Interviewer: The target is a threonyl/alanyl tRNA synthetase SAD domain-containing protein from Bacteroidales.

Target sequence: METNSKFQDEAIAPMHTAEHILNQTMVRLFGCPRSTNAHIERKKSKVNYELAEAPTPEQIERIGQMVNDVIRADMPVTARMTPVDQLPESVSLSRLPDQQVREVRLVYVGNYDVCACIGAHVAHTAQLGAFRITSTSYADGQFRIVFRLDLP

Starting minibinder: MSEEELDELYQQVWKRFQELVGFEYDSYTLQMIKEMTVEDFKEFLNHPSGSGLSEKQKEELLQMFKKVKENQ

Computed backbone of the complex, before any changes:
Amino acid sequence: METNSKFQDEAIAPMHTAEHILNQTMVRLFGCPRSTNAHIERKKSKVNYELAEAPTPEQIERIGQMVNDVIRADMPVTARMTPVDQLPESVSLSRLPDQQVREVRLVYVGNYDVCACIGAHVAHTAQLGAFRITSTSYADGQFRIVFRLDLP
Amino acid sequence: MSEEELDELYQQVWKRFQELVGFEYDSYTLQMIKEMTVEDFKEFLNHPSGSGLSEKQKEELLQMFKKVKENQ
């Protein structure tokens, strides 16, 4: 069976899973939308969030703490095909999607996050090692986080 | 074409794709789409993962994507 290798890059899996955890962390801390602007790479990744105000240094420290708490909890990361009429509100754009659309792949990080996606993920969050924010910036309502993983 | 203008075109393809399937995908999926060839994107649209897009919808998205690639 031929597959598209760009979709299943296992080397990106730790960073991709970290992005999911970070997105949910930002939703929980700030109530902001999940990122629609990210550059995920094997060694270093950048993610932007829409925030009305610049986070304080204490809030930035809290982001790192929350992401690392999820990593240390060693949560299972699983994928499930879910009928579109049963999608969580957090993923759905409408209540009654096109009848031709039957199921979607949802990726769960334990009970912490759920998101539709197609890329590779780790099987357990402890595989990410440690999450480290290396820089942040804020301008014009956009908060950017640059981060690395110290893999085990 | 500027990187900002090109990114806006990819965002339009992404937004239309999500409208047609009826749910949101993560931003890494958008990053992957930007890196695809036209052949890769055609395979993406035909994936048996349960997206269920009609052939007309797939053709609409494919034509949008081709136009973006022509402007790179």

Designer: Every structure and effect discussed here is predicted, and none comes from a binding measurement.

Interviewer: The first variant is F23I+S27G. What do those binder residues touch, and what happens?

Designer: Both sit in a loop. Phe23 lies against the target's Val84, Leu87, Val101, Val104 and Ala116, while Ser27 touches target Thr36 and hydrogen-bonds to Glu19 and the Ser35 backbone. Predicted affinity rises, and this becomes the working design. Ile23 keeps target Leu87 and Val104, Gly27 reaches Glu19 through its backbone, and binder Val21 gains a backbone hydrogen bond to target Arg102. Smaller residues may let the loop settle better, though neither replacement can be credited alone.

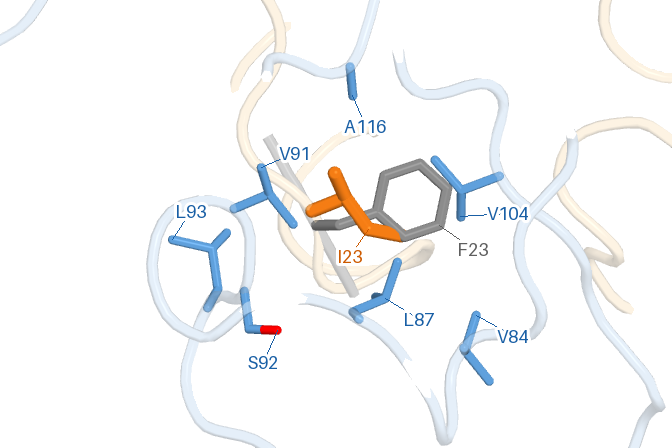
F23I, with the old side chain gray, the new one orange, and target residues including Leu87 and Val104 blue. In every panel, a dashed line is a polar contact in that particular model; only those that persist from model to model count as bonds in the text.

Interviewer: What about E19T+G52K?

Designer: The binder's Glu19, in helix 1, grazes target Leu93, and its loop residue Gly52 brushes target Gln100 and Arg102. The variant scores below the working design. Both new residues make only marginal contact, and binder Val21 loses its bond to Arg102. Placing lysine near that arginine may be electrostatically unfavorable.

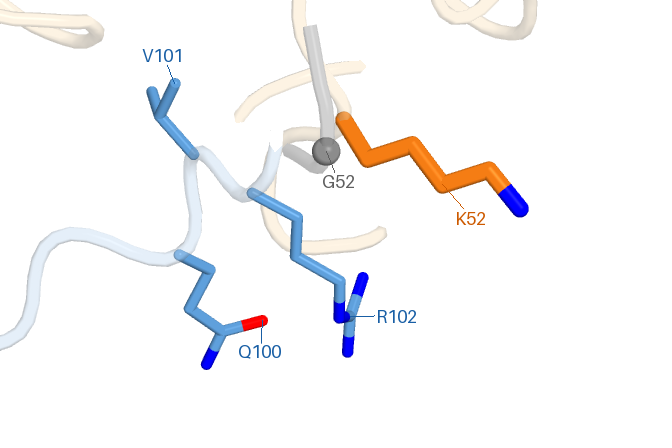
G52K beside target Gln100, Val101 and Arg102.

Interviewer: How does L20F+M32Y fare?

Designer: Leu20 in helix 1 just reaches target Arg102, and Met32 in helix 2 rests on target Phe7 and Ile118. The predicted effect is negative. Phe20 skims target Pro97 and Gln99, Tyr32 trades Phe7 for Gly119, and the binder shifts. Flexible methionine may fit that hydrophobic patch better than a rigid ring with a polar tip.

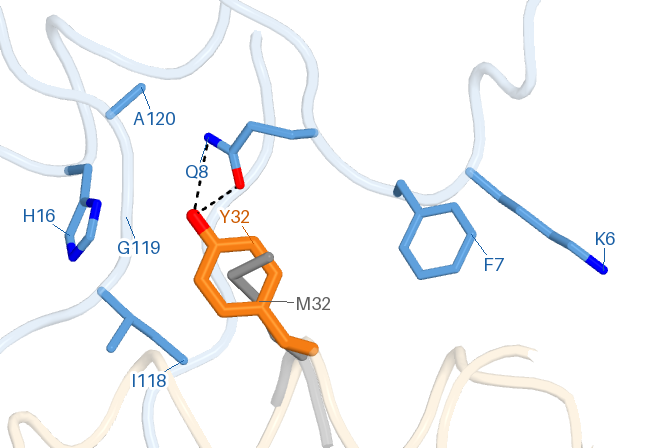
M32Y with target Phe7, Ile118 and Gly119.

Interviewer: And D26Y+L30R?

Designer: The binder's loop residue Asp26 hydrogen-bonds to target His16, His20 and the Ala116 backbone, touches Cys117, and sits near the similarly charged Glu19. Leu30 in helix 2 grazes target Thr36. Predicted affinity falls. Tyr26 moves to target Arg34, Ser35 and Thr36, Arg30 also meets Thr36, and the shifted binder loses backbone bonds to target Val91 and Leu93. Tyrosine is probably too bulky for the aspartate's site.

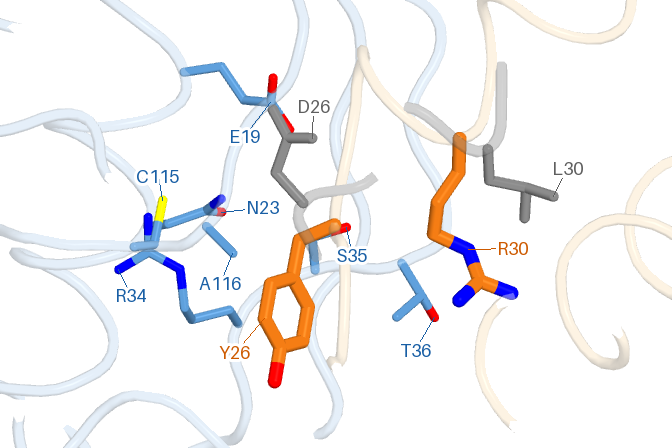
D26Y+L30R near target Arg34, Ser35 and Thr36.

Interviewer: What does D26I+D40F do?

Designer: It replaces the same histidine-bonding aspartate, plus Asp40 in helix 3, which forms a salt bridge with target Lys6. The pair is predicted to be severely damaging. No reliable binding arrangement emerges, so the new contacts are unknown. Neither hydrophobic side chain could supply the old polar interactions, which may explain the result.

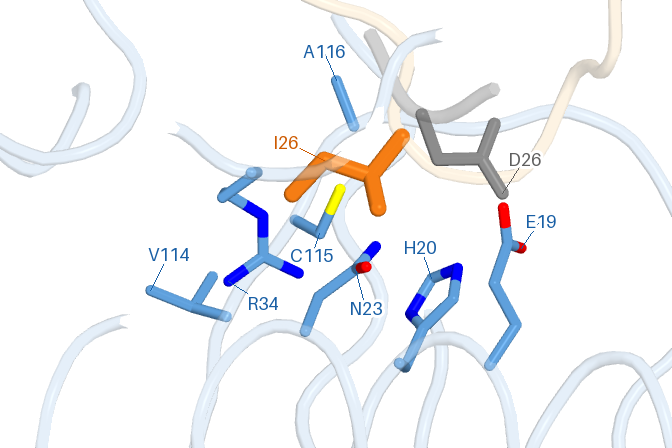
D26I laid onto the earlier design's pose, with target Glu19, His20 and Ala116.

Interviewer: What happens with Y25R+Y28L?

Designer: Tyr25 in the binder's loop lies on target Ala116 and Cys117. Tyr28 in helix 2 nestles against target Ile12, His16 and Ile40, its backbone bonding to Glu19. Predicted affinity falls sharply, and the binder cannot be placed with confidence. One or both rings may be needed to seat this segment.

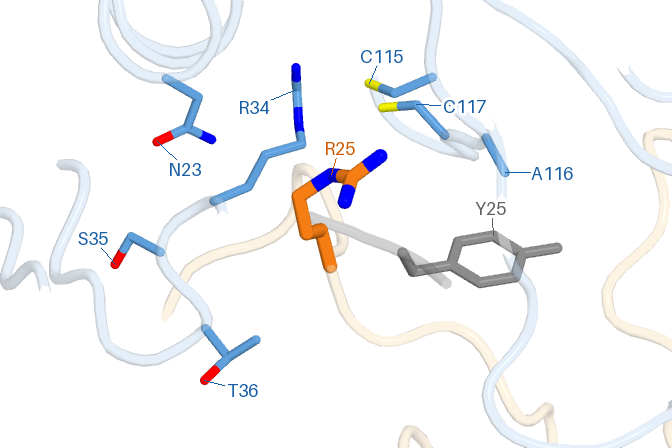
Y25R with target Cys115, Ala116 and Cys117.

Interviewer: And W14F+S49M?

Designer: Trp14 in helix 1 lightly contacts target Thr36, and the binder's loop residue Ser49 touches target Met1. The predicted effect is positive, so both replacements enter the working design. Phe14 sits more closely against Thr36, while Met49 reaches target Glu2 and Met81. The smaller ring may fit more easily, and the longer methionine may bury more nonpolar surface.

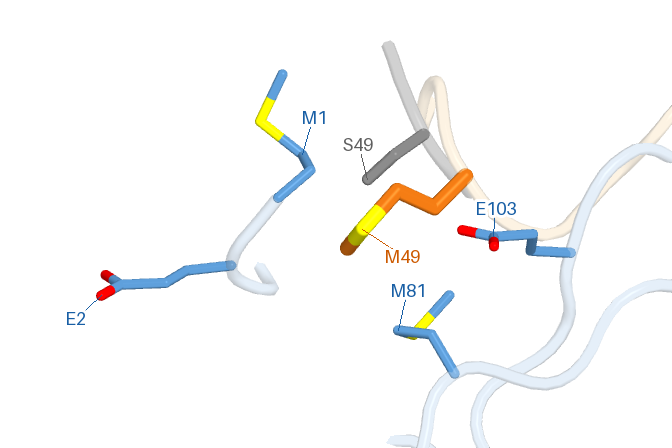
S49M among target Met1, Glu2, Met81 and Glu103.

Interviewer: How about Q31A+M49Y?

Designer: Gln31 in helix 2 contacts target His39 and Ile40 and hydrogen-bonds to the latter's backbone; Met49 lies against target Glu2 and Met81. This scores below the working design. Ala31 only brushes target Ala38, Tyr49 meets target Met81 and Arg105, and binder Asp26 loses its backbone bond to target Ala116. Removing glutamine's hydrogen bond is a plausible cost, though the tyrosine may contribute.

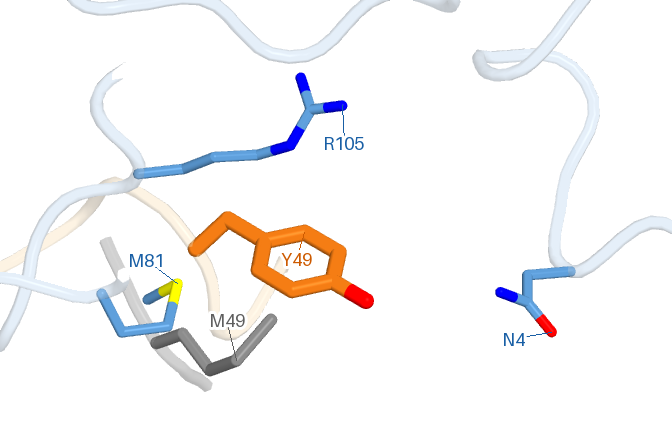
M49Y with target Asn4, Met81 and Arg105, the old binder laid onto the new pose.

Interviewer: What comes of T29I+L30W?

Designer: In helix 2, Thr29 leans on target Ile118, while Leu30 hardly reaches target Thr36. The pair is predicted to be advantageous and is carried forward. Ile29 keeps the Ile118 contact. Tryptophan at position 30 spreads across target Asn37 and His39 and hydrogen-bonds to the Ala38 backbone. Binder Asp7 gains a bond to His39, and binder Gln11 moves from Thr36 to Asn37, although Phe14 loses its Thr36 contact. Isoleucine probably suits its nonpolar neighbor, while tryptophan offers both a broad face and a hydrogen-bond donor.

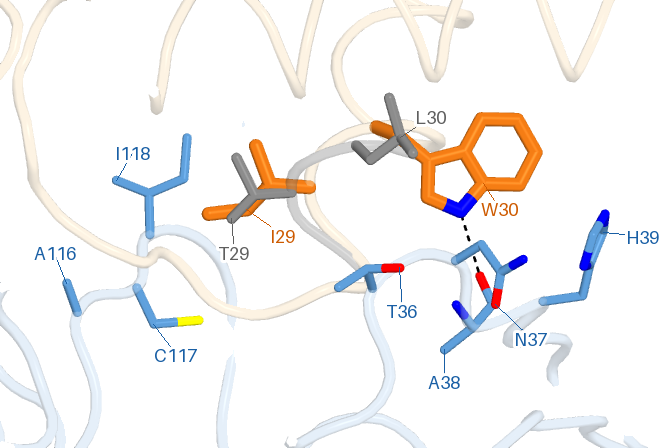
T29I+L30W with target Asn37, Ala38, His39 and Ile118.

Interviewer: What about Q31E+E43D?

Designer: Gln31 bonds to the backbone of target Ile40, and Glu43 in helix 3 forms a salt bridge with target Lys6. The variant scores far below the working design. Both interactions survive, but Glu31 sits near target Glu41, and the binder shifts, losing hydrogen bonds to target His39 and Leu93. Repulsion between the glutamates is a likely cause.

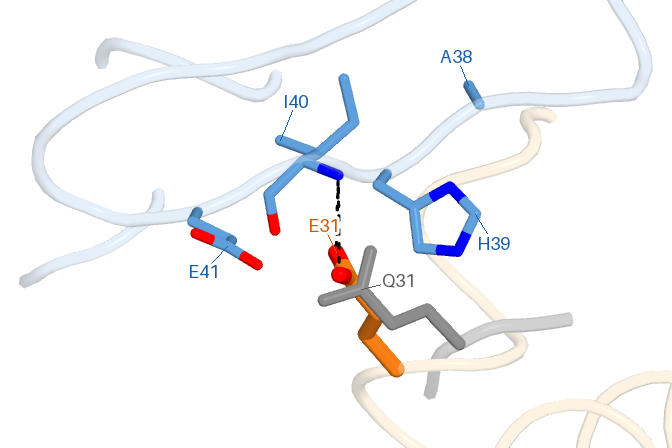
Q31E beside target His39, Ile40 and Glu41.

Interviewer: How does E24N+D26Q compare?

Designer: The binder's loop residue Glu24 touches target Leu93 and pairs backbones with Val91; Asp26 bonds to target His16 and His20. Predicted affinity falls. Asn24 preserves the old contacts, but Gln26 exchanges the histidine bonds for bonds to target Glu19, Asn23 and Arg34. This suggests that new hydrogen bonds need not make up for a short, charged side chain meeting those histidines.

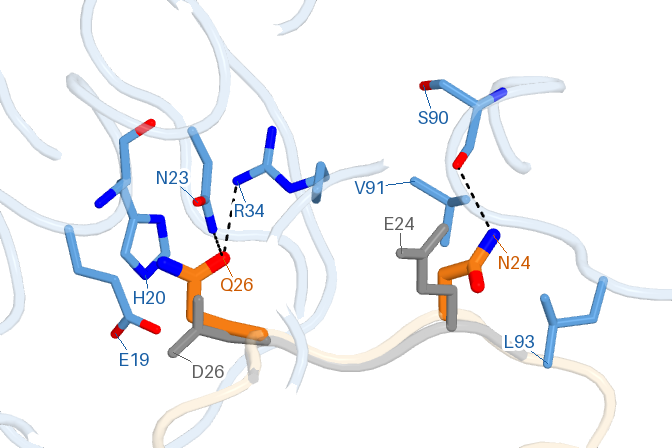
E24N+D26Q with target Glu19, Asn23, Arg34, Val91 and Leu93.

Interviewer: And I29V+L53T?

Designer: Ile29 rests on target Ile118, while Leu53, in a binder loop, has no consistent partner. The pair is predicted to be tolerated, scoring about level, and the working design stays as it is. Val29 still reaches Ile118, and Thr53 grazes target Gln100. Backbone bonds to target Val91 and Leu93 disappear, perhaps offset by new contacts with Ser92, Leu93 and Ile118.

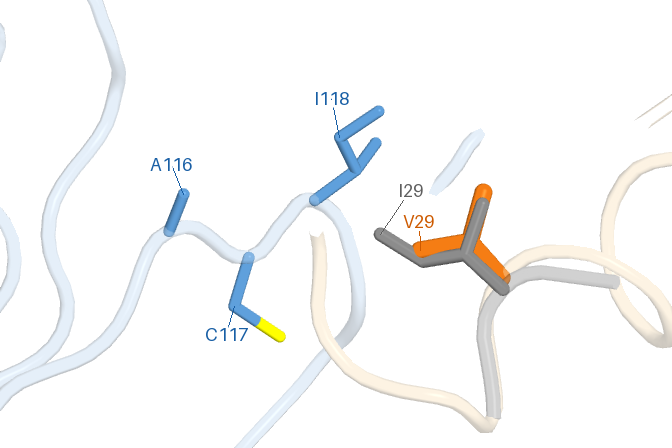
I29V near target Ala116, Cys117 and Ile118.

Interviewer: What is the effect of D26Q+H47E?

Designer: Asp26 engages the two target histidines, whereas His47 in helix 3 makes no lasting contact. The predicted effect is strongly negative. Gln26 again bonds to target Glu19, Asn23 and Arg34, Glu47 skims target Asn4 and Phe7, and the backbone bonds to target Val91 and Leu93 go. Those bonds also vanish in I29V+L53T without a net penalty, so the contacts don't fully explain the size of the drop.

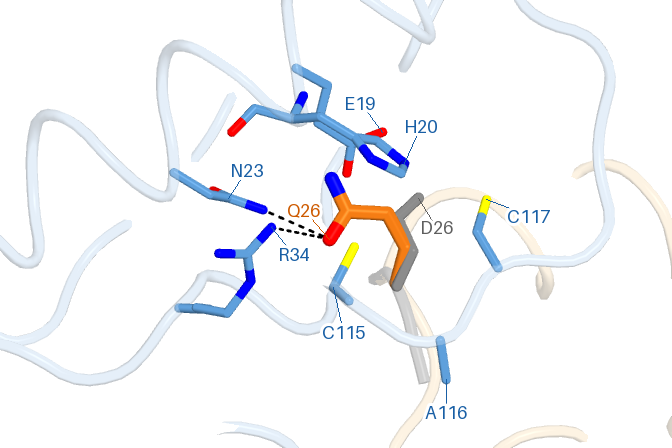
D26Q with target Glu19, His20, Asn23 and Arg34.

Interviewer: And D26Q+W30L?

Designer: Alongside Asp26, this replaces the tryptophan that covers target Asn37 and His39 and bonds to Ala38. Predicted affinity falls steeply. Gln26 bonds to target Arg34 and the Ala116 backbone but neither histidine, and Leu30 finds no stable partner. The bond from binder Asp7 to His39 also goes. Weakening two parts of the interface probably compounds the cost.

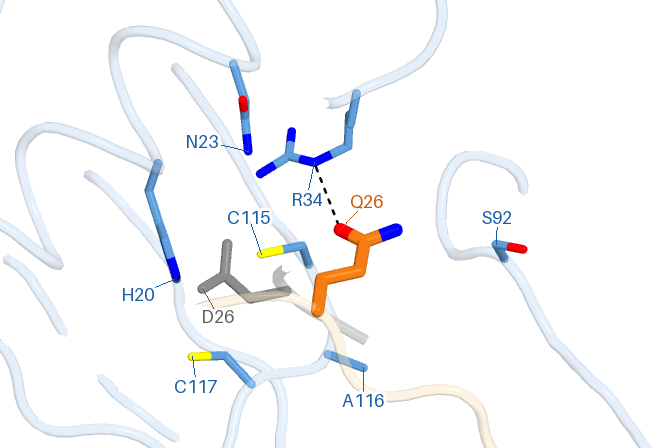
D26Q with target Arg34, Cys115 and Ala116.

Interviewer: How does E24P+D26N turn out?

Designer: Glu24 makes the backbone bond to target Val91 and touches Leu93, and Asp26 bridges target His16 and His20. This variant is predicted to be highly damaging. Pro24 loses both contacts, only brushing target Ser92 and Ala116, while Asn26 keeps the His20 bond without His16. Proline lacks a backbone NH and may distort the loop; asparagine preserves aspartate's size but removes a potentially useful charge.

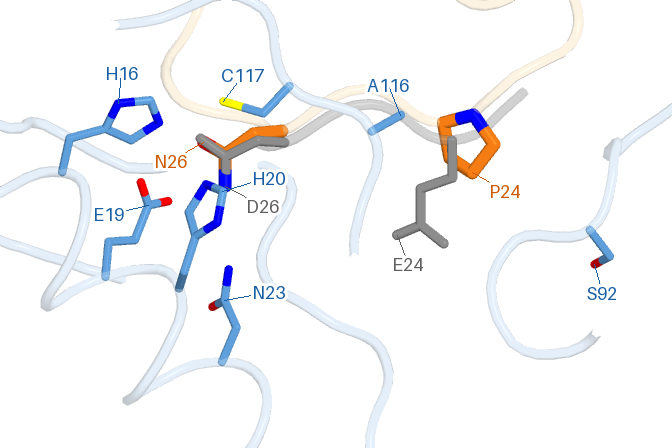
E24P+D26N with target His16, His20, Ser92 and Ala116.

Interviewer: What about D26S+M49T?

Designer: Asp26 holds both histidine bonds, and Met49 now lies against target Met1 and Met81. The variant scores below the working design. Ser26 bonds to target His16 and Glu19 but merely touches His20, and Thr49 keeps only Met81. The incomplete histidine pairing, the shorter reach at position 49, or both could be responsible.

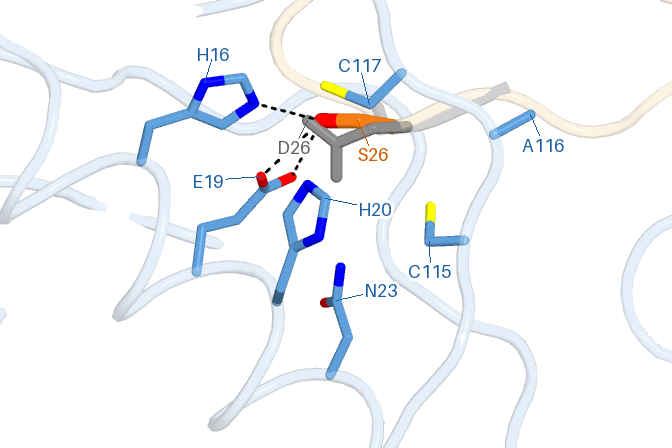
D26S beside target His16, Glu19 and His20.

Interviewer: Which design comes out best overall?

Designer: The one carrying W14F+F23I+S27G+T29I+L30W+S49M. It scores far above the starting design, and its interface is predicted with confidence.

Final sequence: MSEEELDELYQQVFKRFQELVGIEYDGYIWQMIKEMTVEDFKEFLNHPMGSGLSEKQKEELLQMFKKVKENQ

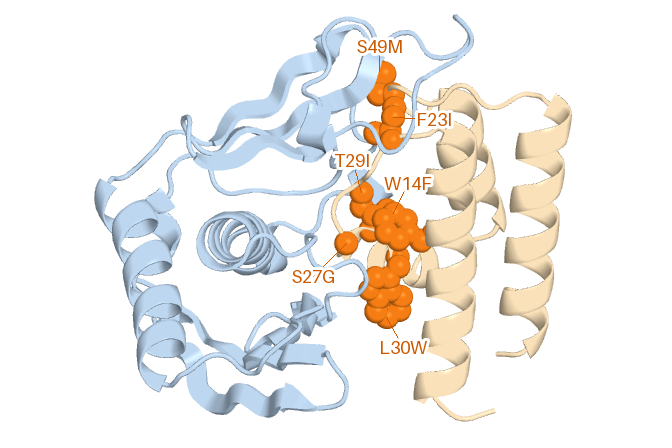
The final complex, with the target pale blue, the binder pale orange, and side chains that differ from the start as orange spheres.

Interviewer: What does this target want from a binder?

Designer: The predictions favor an interface centered on binder positions 22 to 32. Aspartate at 26 bonds to both target His16 and His20, despite nearby Glu19. Every variant replacing it scores lower, although each includes another replacement. The preceding loop pairs its backbone with target Val91 and Leu93, and isoleucine at 23 is favored together with glycine at 27.

In helix 2, the favored pattern is tyrosine at 28 against target Ile12, His16 and Ile40, isoleucine or valine at 29 against Ile118, tryptophan at 30 across Asn37 and His39, neutral glutamine at 31 for the Ile40 backbone, and methionine at 32 for Phe7 and Ile118. Farther out, acidic side chains at 40 and 43 meet target Lys6, and methionine at 49 reaches target Met81.

Since the replacements come in pairs, individual blame remains an inference. With that limit, the predictions argue against replacing Asp26, removing the rings at 25 and 28 together, shortening or negatively charging position 31, and placing proline at 24 or tyrosine at 32.